# Nanobody design against a Lactobacillus DNA-packaging protein

The target is a DNA-packaging protein from Lactobacillus.

Target sequence: MSQAIGYGNQDQILNRKSLAEYFHVSPNSIDDWVNLGMPYIQLSKTKRFSTKSALKWLHGHEETKQNKKRPIHVINE

Starting nanobody: QVQLQESGGGLVQAGGSLRLSCAASGSIFRIISADWDRQAPGKQRELVATIYPNSDAEYADSVKGRFTISRDNAKNTVYLQMNSLKPEDTAVYYCNALILLSRIRARTYWGQGTQVTVSS

Structure prediction before any mutation:
């Protein structure tokens, strides 16, 4: 088997600039997300970011802002 | 305002190929990530493929090697190339995507589905 052995997206620990490149956004967007609560690792004067944690935060951001209501409800149809 | 629309489904003989498209319409800033799911009659909905922000992909074991997810950010479109199709791939295929609506707003949208039927 010459197939790649990757099992999907691996977690990466990136600086601000590289995280912006990962998401295809400007670094200003990363600053905004940090101010809104995106998790980071503080190393003295610098921040590092887990790509998996950042993506997970983005998935949940809208629901936290919307008082935890499910975007589709419900419920049962 | 923002909608996802799947297209490209249809009837195909076993061994054939189809390419599904999932296009985001409306005012969006970026598609961040997307999934393709499928559901056959009487079966549970199944995750088929995921594309991550850097275009890395992840696949269900049942489709690895046969299906490829990809994206074109300029067209706000996600694709699923399905090769070597089998009757077991018959299902309604749905896309869903995490979409950045502005620099600070993100939301998940779902499409309505497209039917794929693979005859033997």
């Amino acid at each position: 088997m010459s197939q790649a052995i990757g099992y999907g997206n691996q977690d990466q620990i990136l600086n601000r600039k590289s995280l912006a490149e990962y998401f295809h956004v400007s670094p200003n967007s990363i600053d905004d997300w940090v101010n809104l609560g995106m998790p980071y690792i503080q190393l003295s004067k610098t921040k590092r970011f887990s790509t998996k944690s950042a993506l997970k935060w983005l998935h949940g951001h809208e629901e936290t802002k919307q008082n935890k209501k499910r975007p589709i409800h419900v419920i049962n149809e | 305002q923002v909608q996802l629309q799947e297209s490209g489904g249809g009837l195909v003989q076993a061994g054939g190929s189809l390419r599904l498209s999932c296009a985001a319409s409306g005012s969006i800033f970026r598609i961040i990530s997307a999934d393709w799911d499928r559901q056959a009659p009487g079966k549970q909905r199944e995750l088929v493929a995921t594309i991550y922000p850097n275009s890395d992909a992840e696949y269900a074991d049942s489709v690895k090697g046969r299906f490829t997810i990809s994206r074109d950010n300029a067209k706000n479109t996600v694709y699923l190339q399905m090769n070597s199709l089998k009757p077991e791939d018959t299902a309604v295929y749905y896309c869903n995507a995490l979409i950045l609506l502005s620099r600070i707003r993100a939301r998940t949208y779902w499409g309505q589905g497209t039917q794929v039927t693979v005859s033997s």

All structures and outcomes described here are computed predictions, untested by experiment.

## S33L + R103K

The variant S33L + R103K scores below its parent, the starting nanobody. In the parent's CDR3, R103 forms a salt bridge with target D32, rests against target N28 and hydrogen-bonds to the N28 backbone. Lysine preserves the charge but loses these contacts, keeping only a backbone hydrogen bond to target W33. In CDR1, S33 grazes target L55 and H59, whereas leucine reaches target I5. The lost arginine contacts are a plausible cause, though the two replacements cannot be separated.

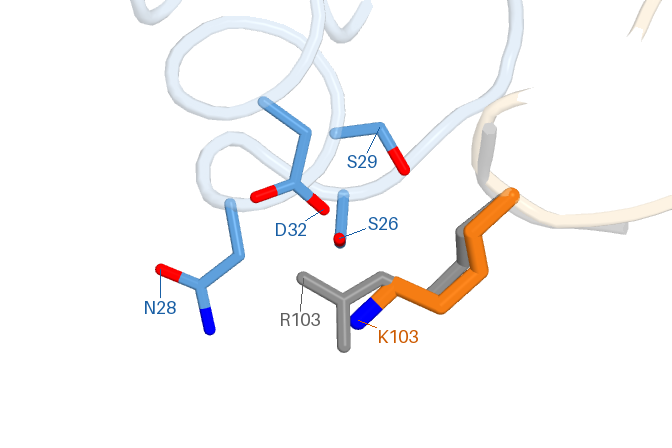
R103K near target S26, N28, S29 and D32, with the old side chain gray, the new one orange and target residues blue. These views use one predicted model apiece and draw its polar contacts as dashes; the discussion ignores those that don't recur across predictions.

## P53H + R103H

With P53H + R103H, predicted binding is much weaker. The parent's P53, in CDR2, sits against a hydrophobic cluster of target Y22, F23 and L55. Histidine is larger and more polar than proline, and at binder position 103 it lacks arginine's reach and dependable charge. The variant cannot be placed reliably, so either change could be responsible.

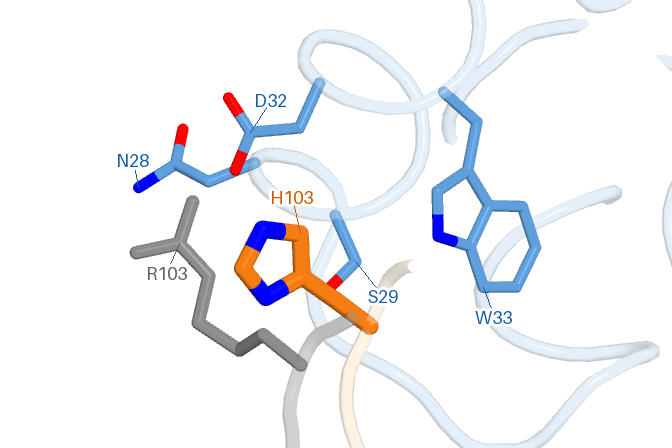
R103H beside target N28, S29, D32 and W33.

## I32L + L98V

The predicted effect of I32L + L98V is negative. CDR1 residue 32 trades target F23 for L55, while the shorter valine in CDR3 keeps target H59 but exchanges L58 for I5. The binder shifts: its Y52 leaves target L55 and gains hydrogen bonds to the backbone of target N9 and Q10, and its I104 loses target D32. Both replacements remain hydrophobic, which suggests that shape matters too.

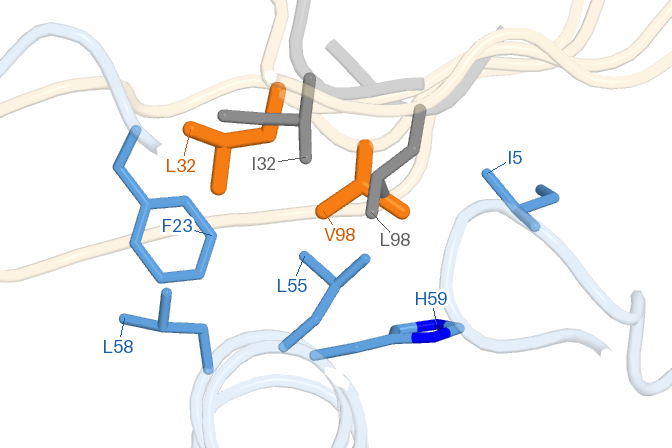
I32L and L98V among target I5, F23, L55, L58 and H59.

## L98F

L98F scores about level with the parent and is not carried forward. The ring keeps leucine's contacts with target L58 and H59 and adds L55 and E62, while a shift in pose brings binder R107 against target E63. There appears to be room for an aromatic side chain, although the extra contacts bring no clear gain.

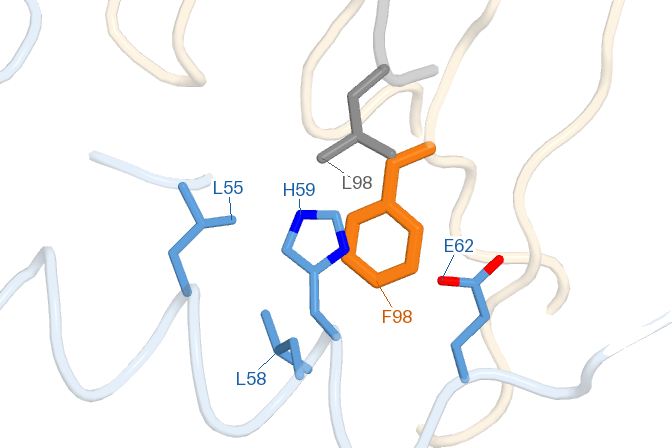
L98F with target L55, L58, H59 and E62.

## R103E

R103E is predicted to bind more weakly. Glutamate keeps the backbone hydrogen bond to target W33 and finds a hydrogen bond to target S29, but gives up the target N28 contacts. It also puts a negative charge beside target D32, probably turning the former salt bridge into a repulsion.

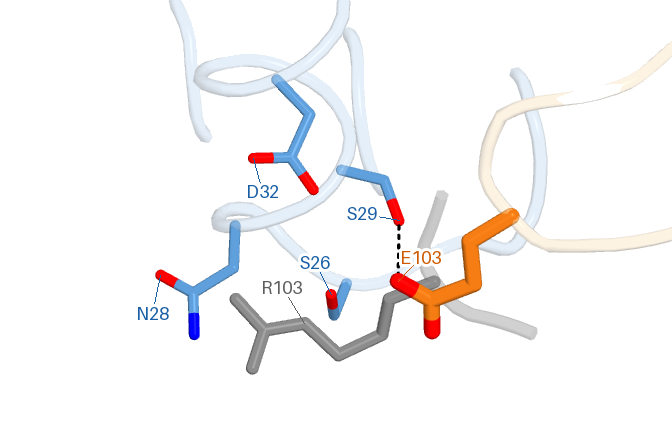
R103E near target S26, N28, S29 and D32.

## N54S + R103K

N54S + R103K scores far below the parent. Binder N54, in CDR2, lies against target Y22, which the shorter serine may fail to reach. Lysine, meanwhile, lacks the broad hydrogen-bonding head that arginine presents to target N28 and D32. With no dependable pose for the variant, both explanations are tentative.

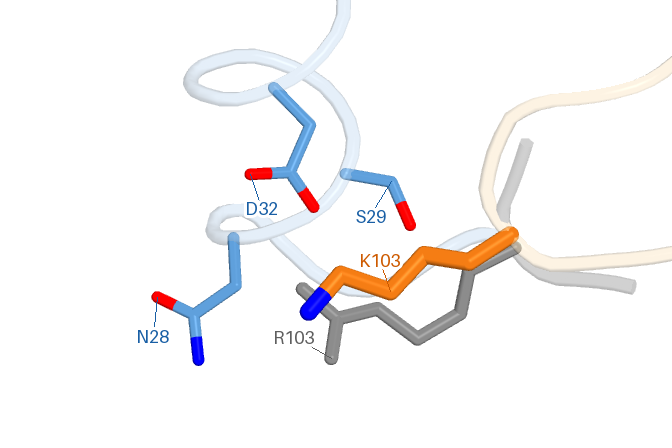
R103K alongside target N28, S29 and D32.

## Y52T + T108V

For Y52T + T108V, predicted binding is weaker. The parent's Y52, in CDR2, spans target N9 and L55, a distance threonine is unlikely to cover. T108, in CDR3, only brushes target H59, and valine removes its hydroxyl. Losing the ring may be costly, but the changes come together and the variant's placement is uncertain.

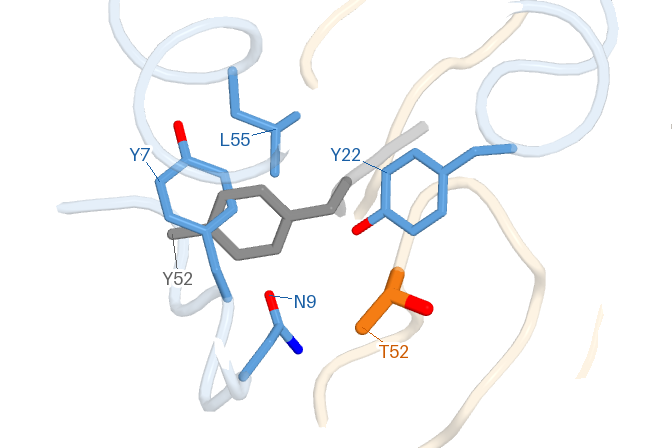
Y52T with target Y7, N9, Y22 and L55.

## P53K + L98I

The pair P53K + L98I has a strongly negative predicted effect. Lysine brings a long, charged chain to where proline meets target Y22, F23 and L55. Isoleucine moves the branch point of a side chain that rests on target L58 and H59. No trustworthy pose emerges to show the new contacts.

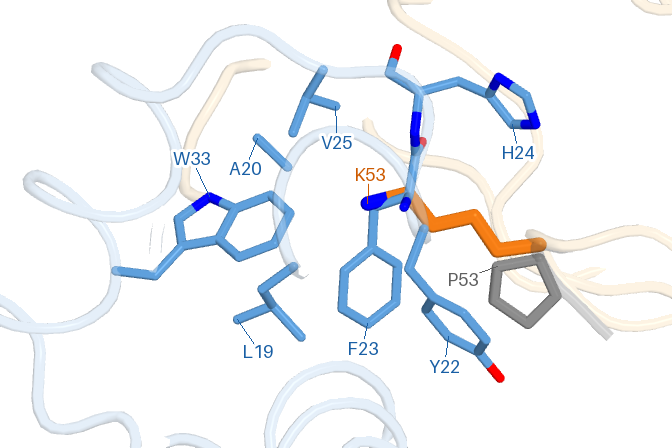
P53K, with the variant laid onto the parent's pose, near target residues including Y22, F23, H24 and W33.

## P53I + R103D

P53I + R103D scores below the parent. The nanobody is modelled in a different pose, with I53 against target P39, I41, S50 and S53 and its backbone hydrogen-bonded to S53. Binder D103 merely skims target L43. Aspartate could be repelled by target D32 in the original pose, and the new contacts say little about how isoleucine would fit there.

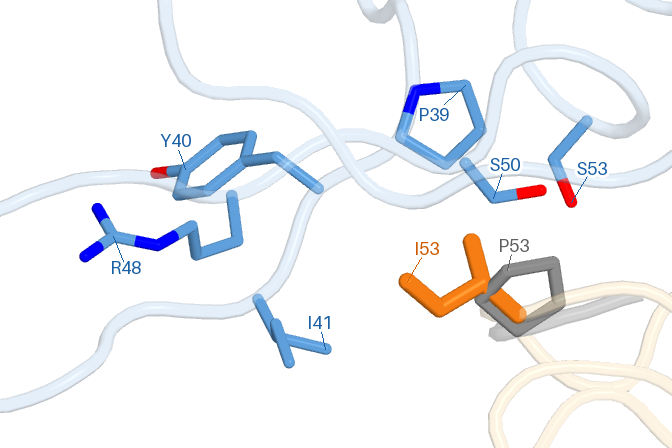
P53I, with the parent laid onto the new pose, near target residues including P39, I41, S50 and S53.

## P53L

P53L alone is predicted to bind much more weakly. Proline's fit against target Y22, F23 and L55 gives way to a complex with no reliable arrangement. Hydrophobicity is apparently insufficient here: proline's compact ring, or the restraint it puts on CDR2, probably matters.

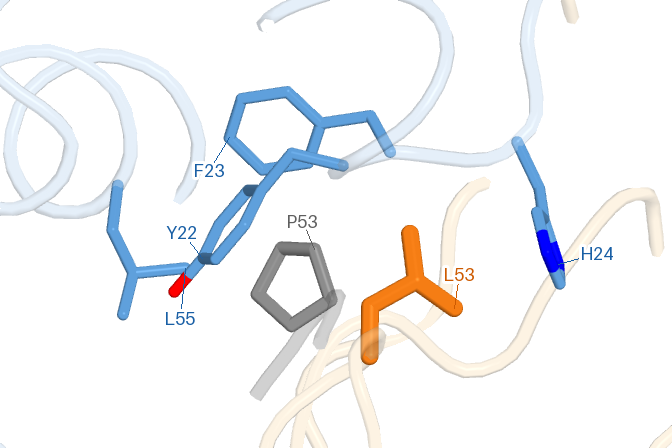
P53L beside target Y22, F23, H24 and L55.

## P53E + I104M

Combining P53E + I104M makes predicted binding far weaker. Glutamate would bring a charge to the target's hydrophobic cluster, and flexible methionine replaces a branched CDR3 residue that leans on target D32 and L36. The new contacts are unresolved, but the result is consistent with the cost of replacing proline alone.

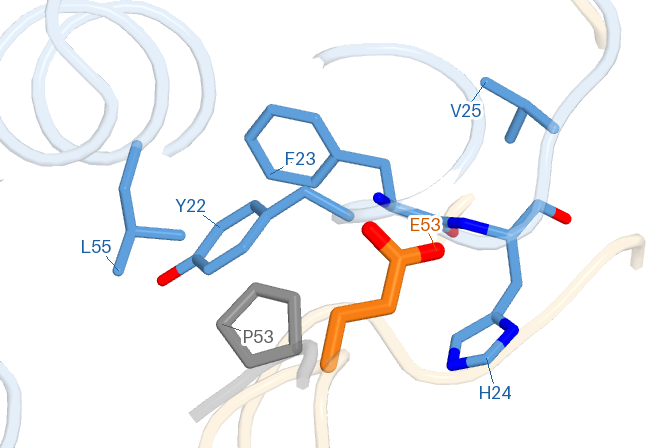
P53E, with the variant laid onto the parent's pose, near target Y22, F23, H24, V25 and L55.

## S33L + L98T

The predicted effect of S33L + L98T is negative. Leucine adds bulk at binder position 33, where serine makes little contact, while threonine offers less hydrophobic surface to target L58 and H59. Either could hurt, and the modelled complex is too uncertain to distinguish them.

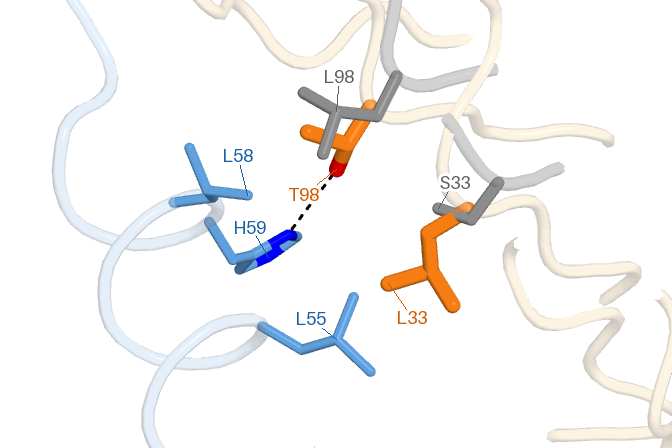
S33L and L98T near target L55, H59 and L58.

## R30I + I104T

R30I + I104T leaves predicted binding essentially unchanged, so the starting nanobody remains the parent. Despite a shift in pose, I30 in CDR1 still lies against target H24, though without arginine's hydrogen bond to its backbone. Binder T104 retains the contacts with target D32 and L36, perhaps because it branches like isoleucine. Both positions seem tolerant, unless opposing effects cancel.

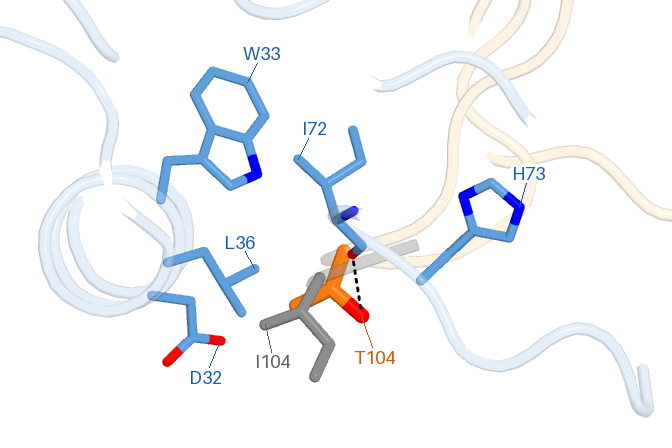
I104T among target D32, W33, L36, I72 and H73.

## A106R

A106R is predicted to bind more tightly and becomes the parent. Alanine at this CDR3 position scarcely reaches target L58 and E62. Arginine lies against target W57 and L58 and hydrogen-bonds to the L58 backbone. Its long chain likely covers hydrophobic surface that alanine leaves open.

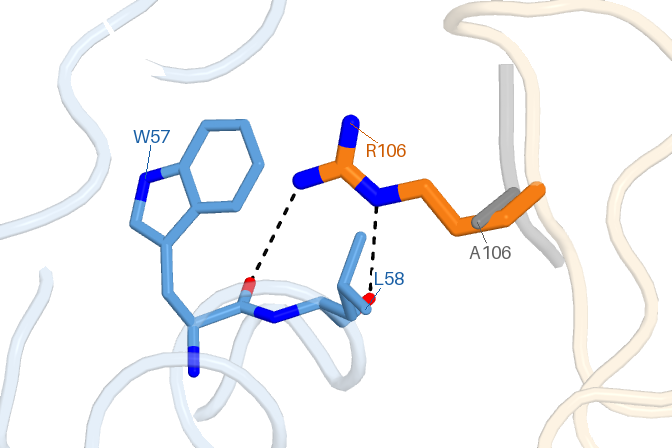
A106R with target W57 and L58.

## R106S

R106S scores below the new parent, so arginine stays. Serine still hydrogen-bonds to the backbone of target L58, but the packing against W57 and L58 disappears. This points to side-chain packing, more than the hydrogen bond, as the source of arginine's advantage.

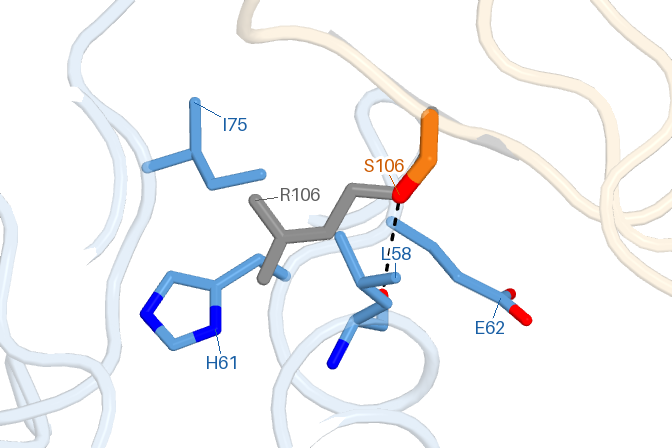
R106S, with the parent laid onto the new pose, near target L58, H61, E62 and I75.

## L98F + R106M

With L98F + R106M, predicted binding is stronger, and both replacements are carried forward. F98 keeps target L58 and H59 and adds E62. M106 gives up target W57 and the hydrogen bond to L58, but nestles against target L58 and H61 and forms a backbone-to-backbone hydrogen bond with target E63. Elsewhere, the contact with target G8 passes from binder E58 to D56.

Binder position 106 thus seems to need length more than charge. L98F alone was neutral alongside A106, so the gain may come from methionine or from the combination.

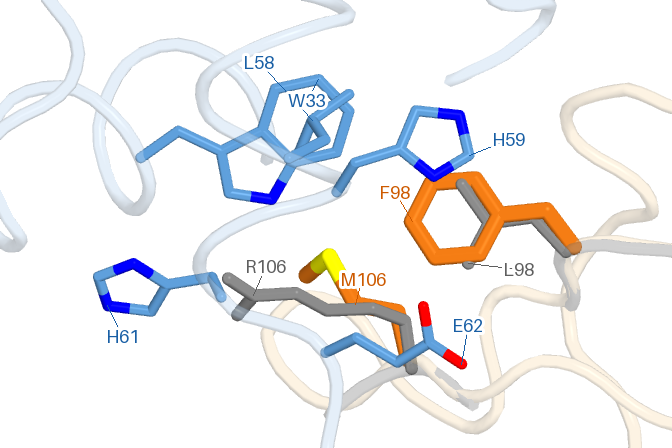
L98F and R106M, with the parent laid onto the new pose, among target W33, L58, H59, H61 and E62.

## R107Q + T108I

R107Q + T108I is predicted to bind much more weakly and is not kept. In the parent's CDR3, R107 rests against target K65, and T108 hydrogen-bonds to target E62 through both backbone and side chain. Q107 only grazes target E62, E63 and K65, while I108, lacking a hydroxyl, loses both bonds and just brushes target H59. The pose shifts, and binder R105 loses target E63. Together the replacements appear to loosen this stretch of CDR3.

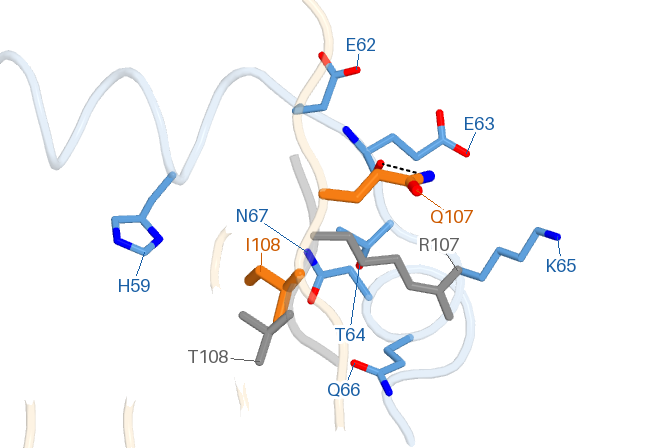
R107Q and T108I near target residues including H59, E62, E63 and K65.

## The resulting design and the target's preferences

The best design carries L98F + A106M relative to the starting nanobody and scores far above it, with moderate confidence in the predicted interface.

Final sequence: QVQLQESGGGLVQAGGSLRLSCAASGSIFRIISADWDRQAPGKQRELVATIYPNSDAEYADSVKGRFTISRDNAKNTVYLQMNSLKPEDTAVYYCNAFILLSRIRMRTYWGQGTQVTVSS

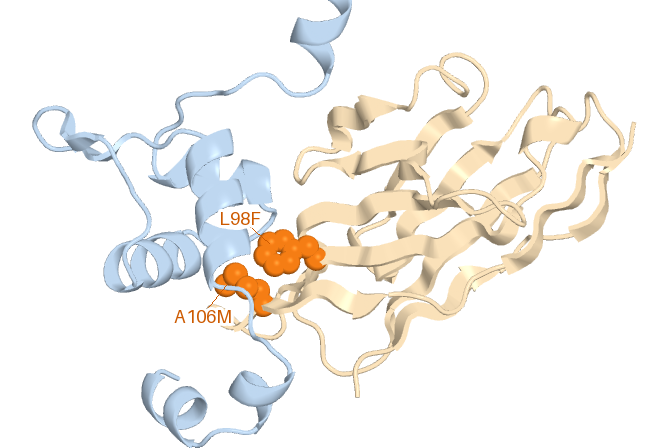
The whole final complex, with the target pale blue, the binder pale orange and its changed side chains, F98 and M106, as orange spheres.

The predictions favor proline at binder position 53, against target Y22, F23 and L55, and arginine at 103, paired with target D32. Single replacements support both choices. Retaining binder I32, Y52 and N54 around the same hydrophobic cluster also looks prudent, though each was changed only in a pair.

Along the target's L58 to K65 stretch, the predictions favor a long side chain at binder position 106, with methionine alongside F98 faring best. They also favor keeping binder R107 and T108, which meet target K65 and E62 next to a modelled salt bridge from binder R105 to target E63. Binder positions 30 and 104 appear more permissive.

The changes to avoid, on these predictions, are replacing binder P53, putting an acid at 103, shortening 106 and disturbing 107 and 108 together. Valine, isoleucine and threonine at 98, and lysine at 103, also warrant caution, as each appears only in paired variants that score below their parent.